# Reviewing a minibinder against UPF0200 protein MA_4660

A lone phenylalanine, on a loop between a strand and a helix, marks one end of a largely acidic site on UPF0200 protein MA_4660 from Methanosarcina acetivorans.

Target sequence: MMKIIAFVGMPASGKSEASRIAAEMDIPVIIMGDVIRKEVLKRGLEPNDSNTGMVATDLRKCEGMDAVARRCVSQIRETGSELVVVDGVRGIAEVECFRQEFGKGFILISIYAPLEVRFSRVQKRGRSDDMNSIDGLRQRDERELSWGMGEAIEASNVEIENSFTLETFRKDVNDVLNNYLKSNSEK

Starting binder, 94 residues: SEMIDMSIAYLAPGLTDAQLADTRRRLEAAKEVARAAIARGEGIEPLEIVYDLPDQGIVIVIVLEIVRRRPQVAIRIYPRGSPEPQRVVRYKDN

This is the structural model for those sequences.
Amino acid sequence: MMKIIAFVGMPASGKSEASRIAAEMDIPVIIMGDVIRKEVLKRGLEPNDSNTGMVATDLRKCEGMDAVARRCVSQIRETGSELVVVDGVRGIAEVECFRQEFGKGFILISIYAPLEVRFSRVQKRGRSDDMNSIDGLRQRDERELSWGMGEAIEASNVEIENSFTLETFRKDVNDVLNNYLKSNSEK
Amino acid sequence: SEMIDMSIAYLAPGLTDAQLADTRRRLEAAKEVARAAIARGEGIEPLEIVYDLPDQGIVIVIVLEIVRRRPQVAIRIYPRGSPEPQRVVRYKDN
Repeated sequence: MMKIIAFVGMPASGKSEASRIAAEMDIPVIIMGDVIRKEVLKRGLEPNDSNTGMVATDLRKCEGMDAVARRCVSQIRETGSELVVVDGVRGIAEVECFRQEFGKGFILISIYAPLEVRFSRVQKRGRSDDMNSIDGLRQRDERELSWGMGEAIEASNVEIENSFTLETFRKDVNDVLNNYLKSNSEK
Repeated sequence: SEMIDMSIAYLAPGLTDAQLADTRRRLEAAKEVARAAIARGEGIEPLEIVYDLPDQGIVIVIVLEIVRRRPQVAIRIYPRGSPEPQRVVRYKDN
């Protein structure tokens, strides 16, 4: 049975790092944002953050909250792989779409880190002006919650706490992903 | 149940085959009790399993309990002598 893993979590929780670890293990990664950027280009627009957000909103308004997820299903099946990771799940509607399509083959993994830990990561990176204060990060959290991220996190099958070291987090992600690498068991 | 067994082996490679088998058996029995209790609208006494692994410098604490009407297994790995874990993974039963 094909297995599909999605990572969810609040901003700076480490979900992108988890997807990167999967790629390092030669697991195919479908990036939902790329699906949106493909639609942006198809509409003749520049693929910047503003247009990408606008198109994502428009797709969801016009075709339902799972519009992006439905496009990803086709790409997932086209991989021909026994294990695929989906990066960029934003809310419960997308989770429900993948669960309806893949049943028990869909595994939702939440990456948890407290707000203060996530803020310290944002400060060290210096990557976003809107997240350069704890209030800015809270506002980004509220935006993610408006898309159903809280419900998606609550629906998770596995939760990995990313409150410790990067080394232990990478080990946890690797160990959990190996649990789902079933073809030609290496154990 | 096989998923939990495999995850424990990967997360805590210092456990013997006998310890893994005992853990699996106890977790499966406790899961059945938890599911029955949930169906009756009741709680359970959490199952706690502790492995002290001095050769690896860690303590592994495995807890099965009901959280938000679901059986959950938390695996916490502590450096020996530390009140703070260094690894925490939770598996949620559906």

Every structure and every effect on binding described here is computed, not measured.

The binder's fourth strand pairs its backbone with target N157, E159 and E161, placing binder P85 and V88 against that phenylalanine, F164. The binder's first helix lies along the target helix bearing D175 and N179. Each variant adds binder substitutions to the baseline, the best design so far.

## V89→I and K92→R

V89→I with K92→R likely makes the binder slightly tighter than the starting design. Both sit on the fourth strand. Arginine keeps the lysine's hydrogen bonds to target S156 and N157 and adds a salt bridge to target E159. Isoleucine stays against target D172 but leaves I160. The new charge pair may explain the gain, though it is not tested alone. Both substitutions carry forward.

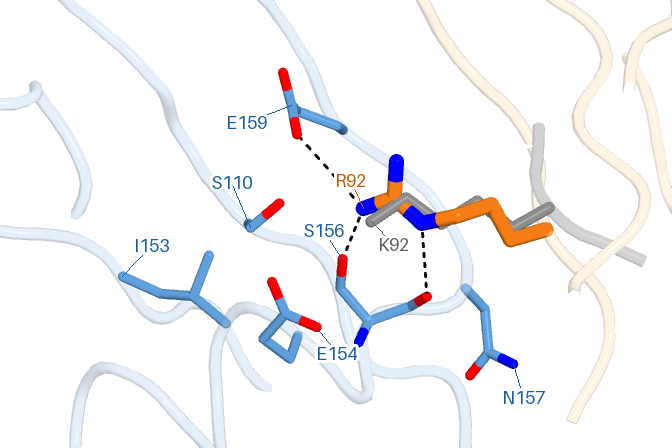
K92→R near target S156, N157 and E159, with the old side chain gray, the new one orange and target residues blue. Throughout, dashed lines are the polar contacts of just the one model drawn; the text counts only contacts that most of the models share.

## I89→D and N94→D

The variant with I89→D and N94→D gives a predicted affinity gain. The local contacts do not explain it: binder D89 brings a negative charge close to target D172, and loop position 94 gives up hydrogen bonds to target R99 and N157. Elsewhere, binder E2 gains a salt bridge to target K3 and binder M6 meets target Y180, so a shift of the first helix may compensate. Both substitutions enter the baseline.

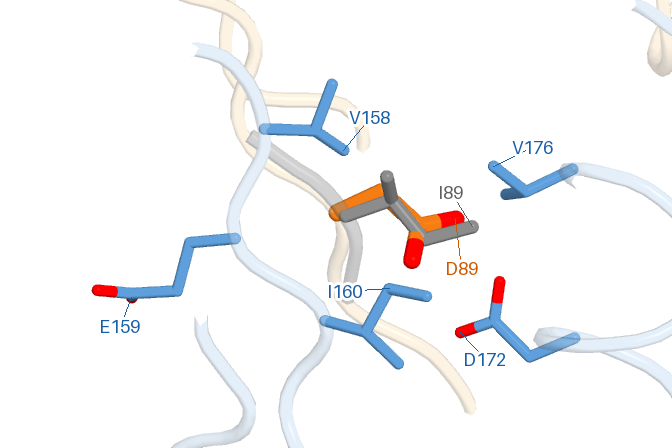
I89→D beside target I160, D172 and V176.

## Y10→F and R70→Q

The Y10→F, R70→Q variant looks, in the model, like a far worse binder than the baseline. Without its hydroxyl, the first-helix ring leaves target D175 and only grazes D172 and N179. On the third strand, the shorter glutamine loses arginine's hydrogen bonds to the target backbone at E154 and S156. Binder R68 also loses its salt bridge to target E154. Either substitution could be responsible, and neither is kept.

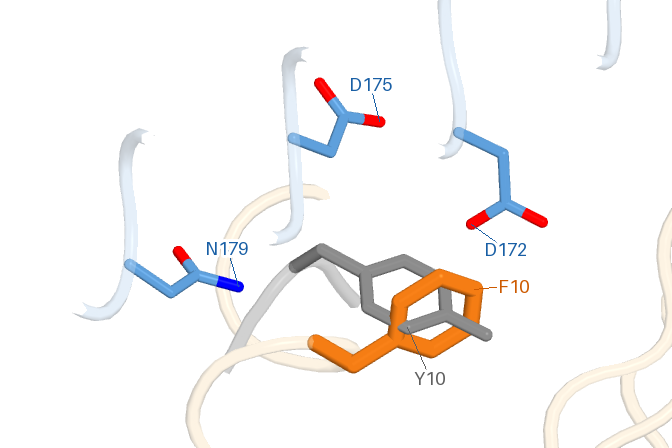
Y10→F with target D172, D175 and N179.

## D89→N and R90→K

With D89→N and R90→K, the binder is predicted to underperform the baseline by a wide margin. Asparagine removes the like charge near target D172 but makes little contact. Lysine preserves the backbone pairing and salt bridge with target E159, yet misses E161, which arginine's broader head also engages. The first helix changes its contacts too, so the loss cannot be pinned on one salt bridge. The baseline stands.

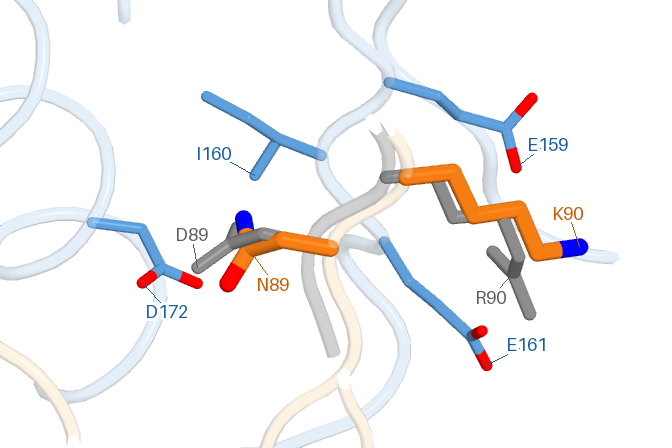
R90→K and D89→N opposite target E159, I160, E161 and D172.

## M6→Q, L11→A and G14→Y

Carrying M6→Q, L11→A and G14→Y, the binder forms a modelled interaction weaker than the baseline's. All three lie in the first helix. Glutamine stays against target Y180 but leaves N179, position 11 has no lasting contact before or after, and the tyrosine merely brushes target K171. Altered packing within the binder is one possible cause. The set is dropped.

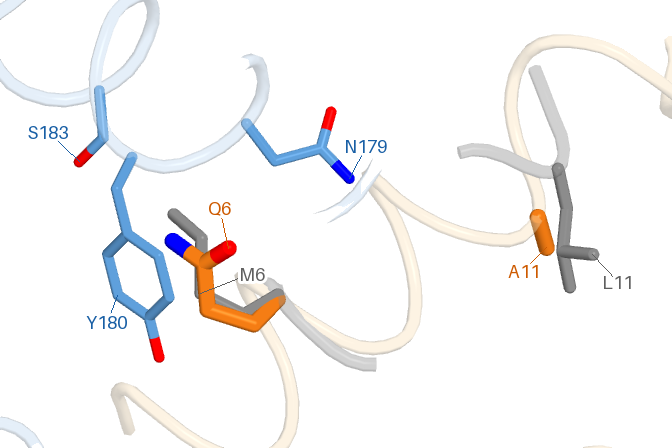
M6→Q and L11→A with target N179, Y180 and S183.

## A9→Q, R87→H and R90→N

Combining A9→Q, R87→H and R90→N brings a large predicted affinity loss. Helix position 9 rests against target N179 either way. On the fourth strand, histidine trades salt bridges with target D172 and D175 for a hydrogen bond to D172, while asparagine trades those with target E159 and E161 for a hydrogen bond to E159. Removing both positive charges plausibly suits this acidic surface poorly. None is retained.

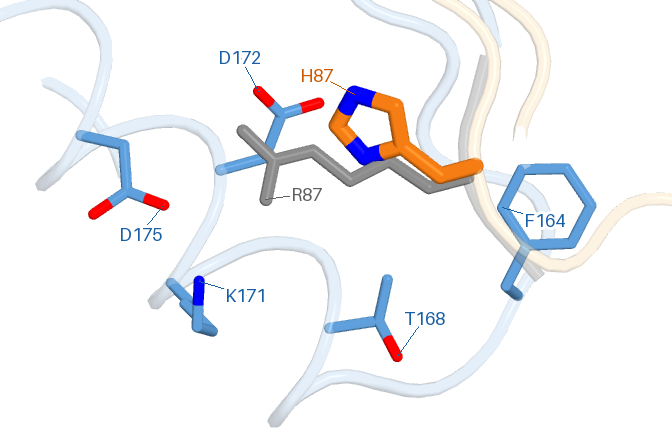
R87→H among target F164, T168, K171, D172 and D175.

## Y10→L and P85→L

The Y10→L, P85→L variant is predicted to be a much worse binder than the baseline. Beforehand, binder Y10 lies against target D175, and binder P85, in the loop before the fourth strand, meets target F164. Afterwards the binder cannot be placed reliably, so its contacts are unknown. Losing proline's rigidity or tyrosine's polar ring could each matter. Both original residues stay.

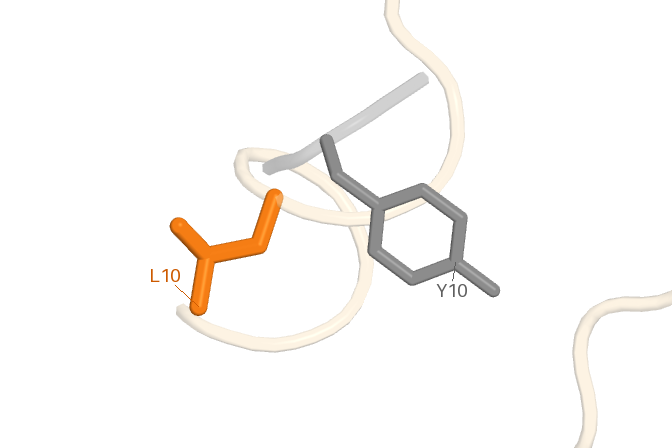
Y10→L, with the old binder laid onto the new pose and no target residue near enough to draw.

## A36→R and P71→I

With A36→R and P71→I, the binder is expected to perform about like the baseline. Position 36 in the second helix and position 71 in the third strand make no sustained target contact with either side chain, which fits the result. Binder R68 loses its salt bridge to target E154, suggesting that this pair is dispensable. The baseline is unchanged.

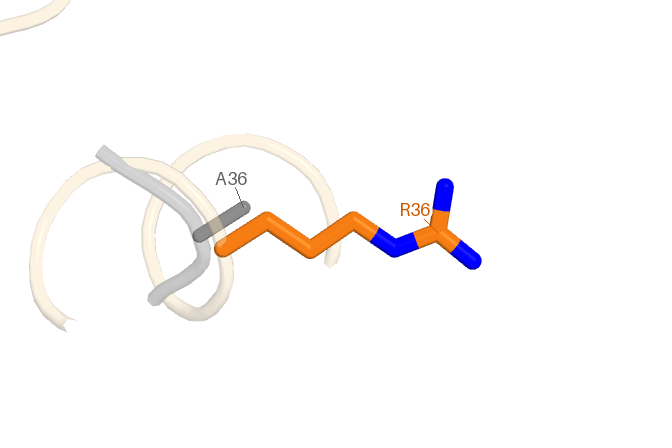
A36→R, with no target residue close enough to show.

## M6→Y and R92→L

Carrying M6→Y and R92→L, the binder has a far weaker computed interaction than the baseline. Binder M6 had rested against target N179 and Y180, while binder R92 had bonded to target S156, N157 and E159. The new placement is too uncertain to read. Leucine cannot form a salt bridge, and tyrosine may crowd the helix contact, but their effects cannot be separated. Both are discarded.

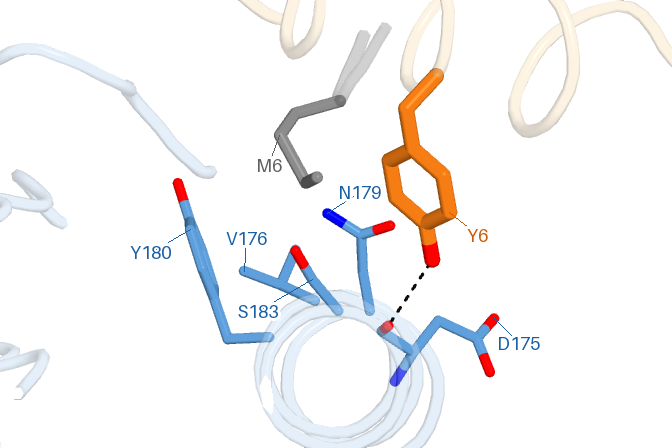
M6→Y near target V176, N179, Y180 and S183.

## Q86→L and D89→H

Q86→L with D89→H is predicted to make the binder much looser than the baseline. Strand position 86 only skims target F164 and T168 in either form. Histidine looks locally favorable, touching target I160 and hydrogen bonding to D172. However, binder M6 moves from target N179 and Y180 to N157 and V158, and binder E2 leaves target K3. The bulkier ring may displace the first helix. Neither substitution is kept.

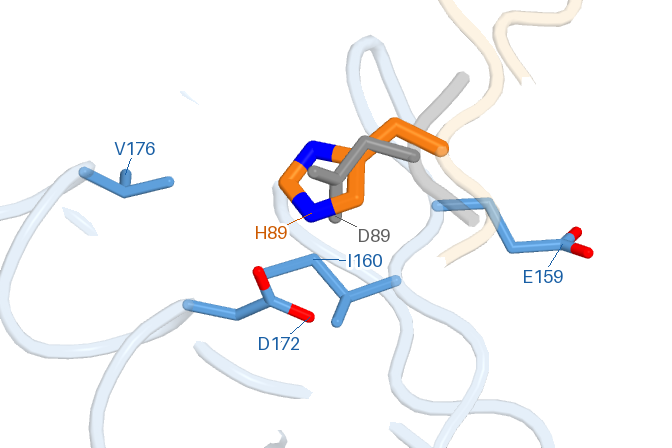
D89→H beside target E159, I160, D172 and V176.

## Y10→L and V88→I

Y10→L with V88→I probably loosens binding relative to the baseline, though this prediction is uncertain. Isoleucine preserves valine's backbone pairing with target E161 and its contact with F164. Leucine hardly reaches target D175, where the tyrosine rested, making position 10 the likelier source of any loss. The baseline remains.

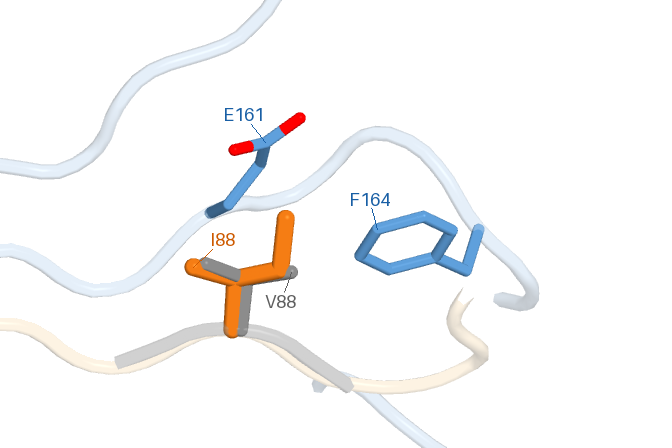
V88→I against target E161 and F164.

## R70→L, R87→Y and R90→L

The R70→L, R87→Y, R90→L variant shows a large loss in predicted affinity. In the baseline, these arginines respectively engage the target backbone at E154 and S156, target D172 and D175, and target E159 and E161. Their uncharged replacements yield no dependable binding arrangement. Reduced charge complementarity is a reasonable inference, without singling out any position. All three are rejected.

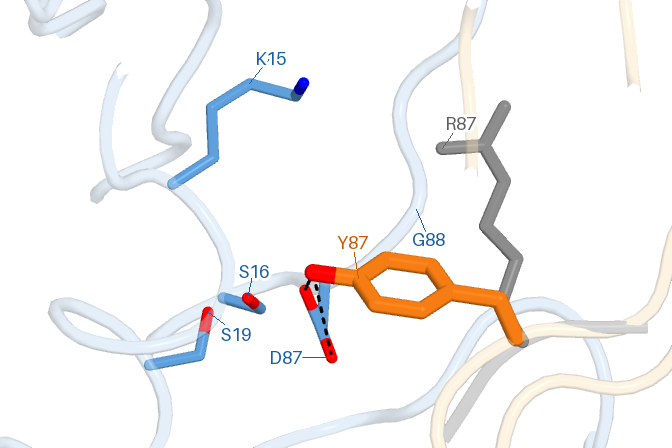
R87→Y, with the old binder laid onto the new pose, near target K15, S16, S19, D87 and G88.

## P85→V, D89→L and R92→Q

The P85→V, D89→L, R92→Q variant looks far worse than the baseline in modelled binding. It removes the like charge near target D172, but also the proline against target F164 and a positive charge paired with target E159. No trustworthy pose emerges, so the new contacts cannot show which change matters. None carries forward.

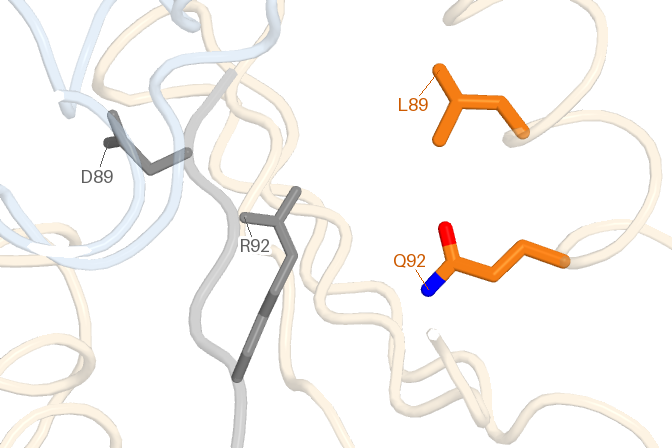
R92→Q and D89→L, with the old binder overlaid on the new pose and no target residue within drawing range.

## Y78→I and R87→K

With Y78→I and R87→K, the binder is predicted to fall far short of the baseline. Binder Y78, on the third strand, had no persistent target contact, whereas binder R87 bridged target D172 and D175. The variant's position on the target is unresolved. Lysine may be unable to span both carboxylates despite its charge, or the tyrosine may support the binder's fold. Both substitutions are dropped.

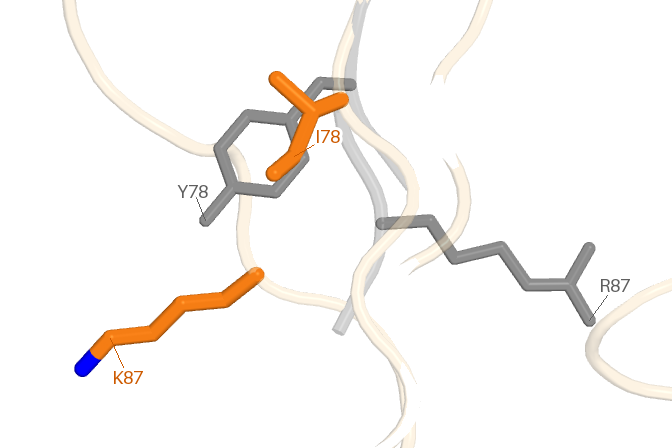
R87→K and Y78→I, with the old binder superimposed on the new pose and no target residue near enough to appear.

## M6→Q, E48→R and D89→V

Carrying M6→Q, E48→R and D89→V, the binder forms a stronger predicted interaction than the baseline. Valine sits against target D172 without aspartate's repulsion and is well suited to a strand. Glutamine keeps methionine's contacts with target N179 and Y180. Position 48, on the first strand, stays off the interface, though its charge reversal may favor an acidic partner. Binder Q86 and R87 also gain contacts with target T168. The credit cannot be divided, and all three join the baseline.

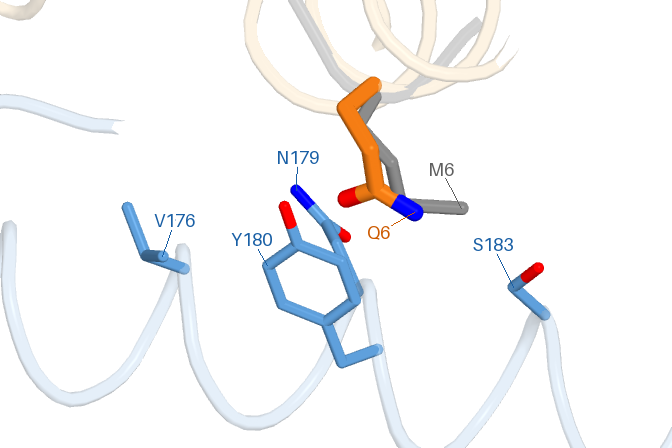
M6→Q beside target V176, N179, Y180 and S183.

## R70→L and R90→Y

R70→L with R90→Y is expected to leave the binder neither tighter nor looser than the baseline. Leucine loses the hydrogen bonds to the target backbone at E154 and S156. Tyrosine gives up salt bridges with target E159 and E161 but keeps the backbone pairing and side-chain contact with E159. Neither arginine therefore appears essential in this background. The substitutions are not adopted.

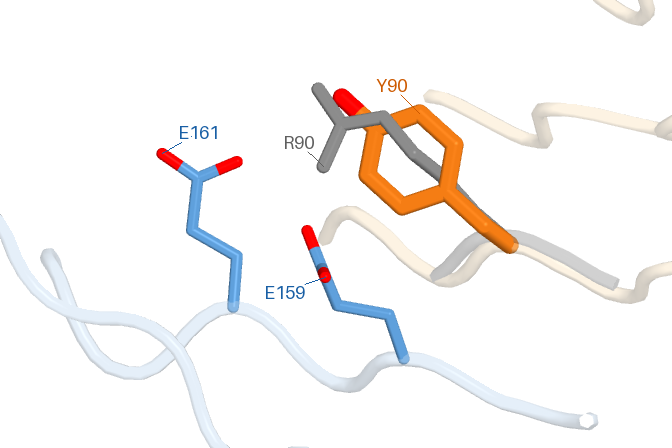
R90→Y opposite target E159 and E161.

## M6→Q, E48→R, K92→R and N94→D together

The best design overall comes from the M6→Q, E48→R, D89→V variant. It retains K92→R and N94→D, has its original valine back at position 89, and is predicted to bind far better than the start, with a confidently modelled interface.

Final sequence: SEMIDQSIAYLAPGLTDAQLADTRRRLEAAKEVARAAIARGEGIEPLRIVYDLPDQGIVIVIVLEIVRRRPQVAIRIYPRGSPEPQRVVRYRDD

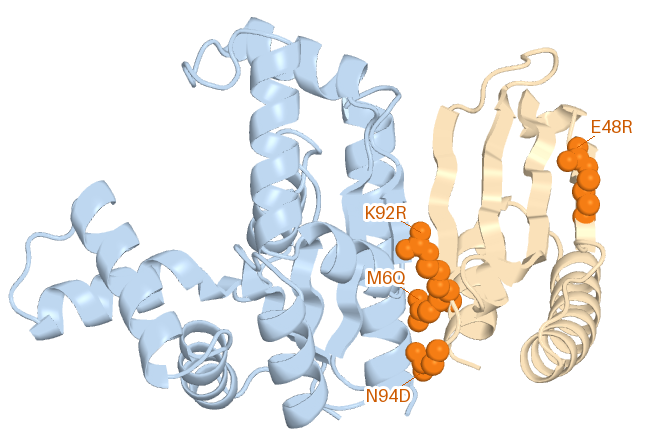
The final complex, with the target pale blue, the binder pale orange and side chains that differ from the start as orange spheres.

## What this target wants

The predictions favor a binder strand whose positions 88, 90 and 92 pair with the target backbone at E161, E159 and N157. Binder P85 and V88 supply compact nonpolar contacts to target F164, and binder Y91 covers target V158. Arginine is favored at binder position 87, facing target D172 and D175, and at 92, facing target E159. Every variant replacing either arginine fares far worse, although each carries other substitutions too.

In the binder's first helix, the predictions favor tyrosine at 10, which finally hydrogen bonds to target D172, and methionine or glutamine at 6, against target N179 and Y180. Valine suits binder position 89, though isoleucine and aspartate also appear in improved variants. Binder positions 70 and 90 accept leucine and tyrosine together in the final background, despite large losses in earlier combinations that change them.

The changes to avoid, on these predictions, are stripping several positive charges from the pairing strand and replacing binder Y10, P85, R87 or R92. Because no substitution is tested alone, each preference remains an inference.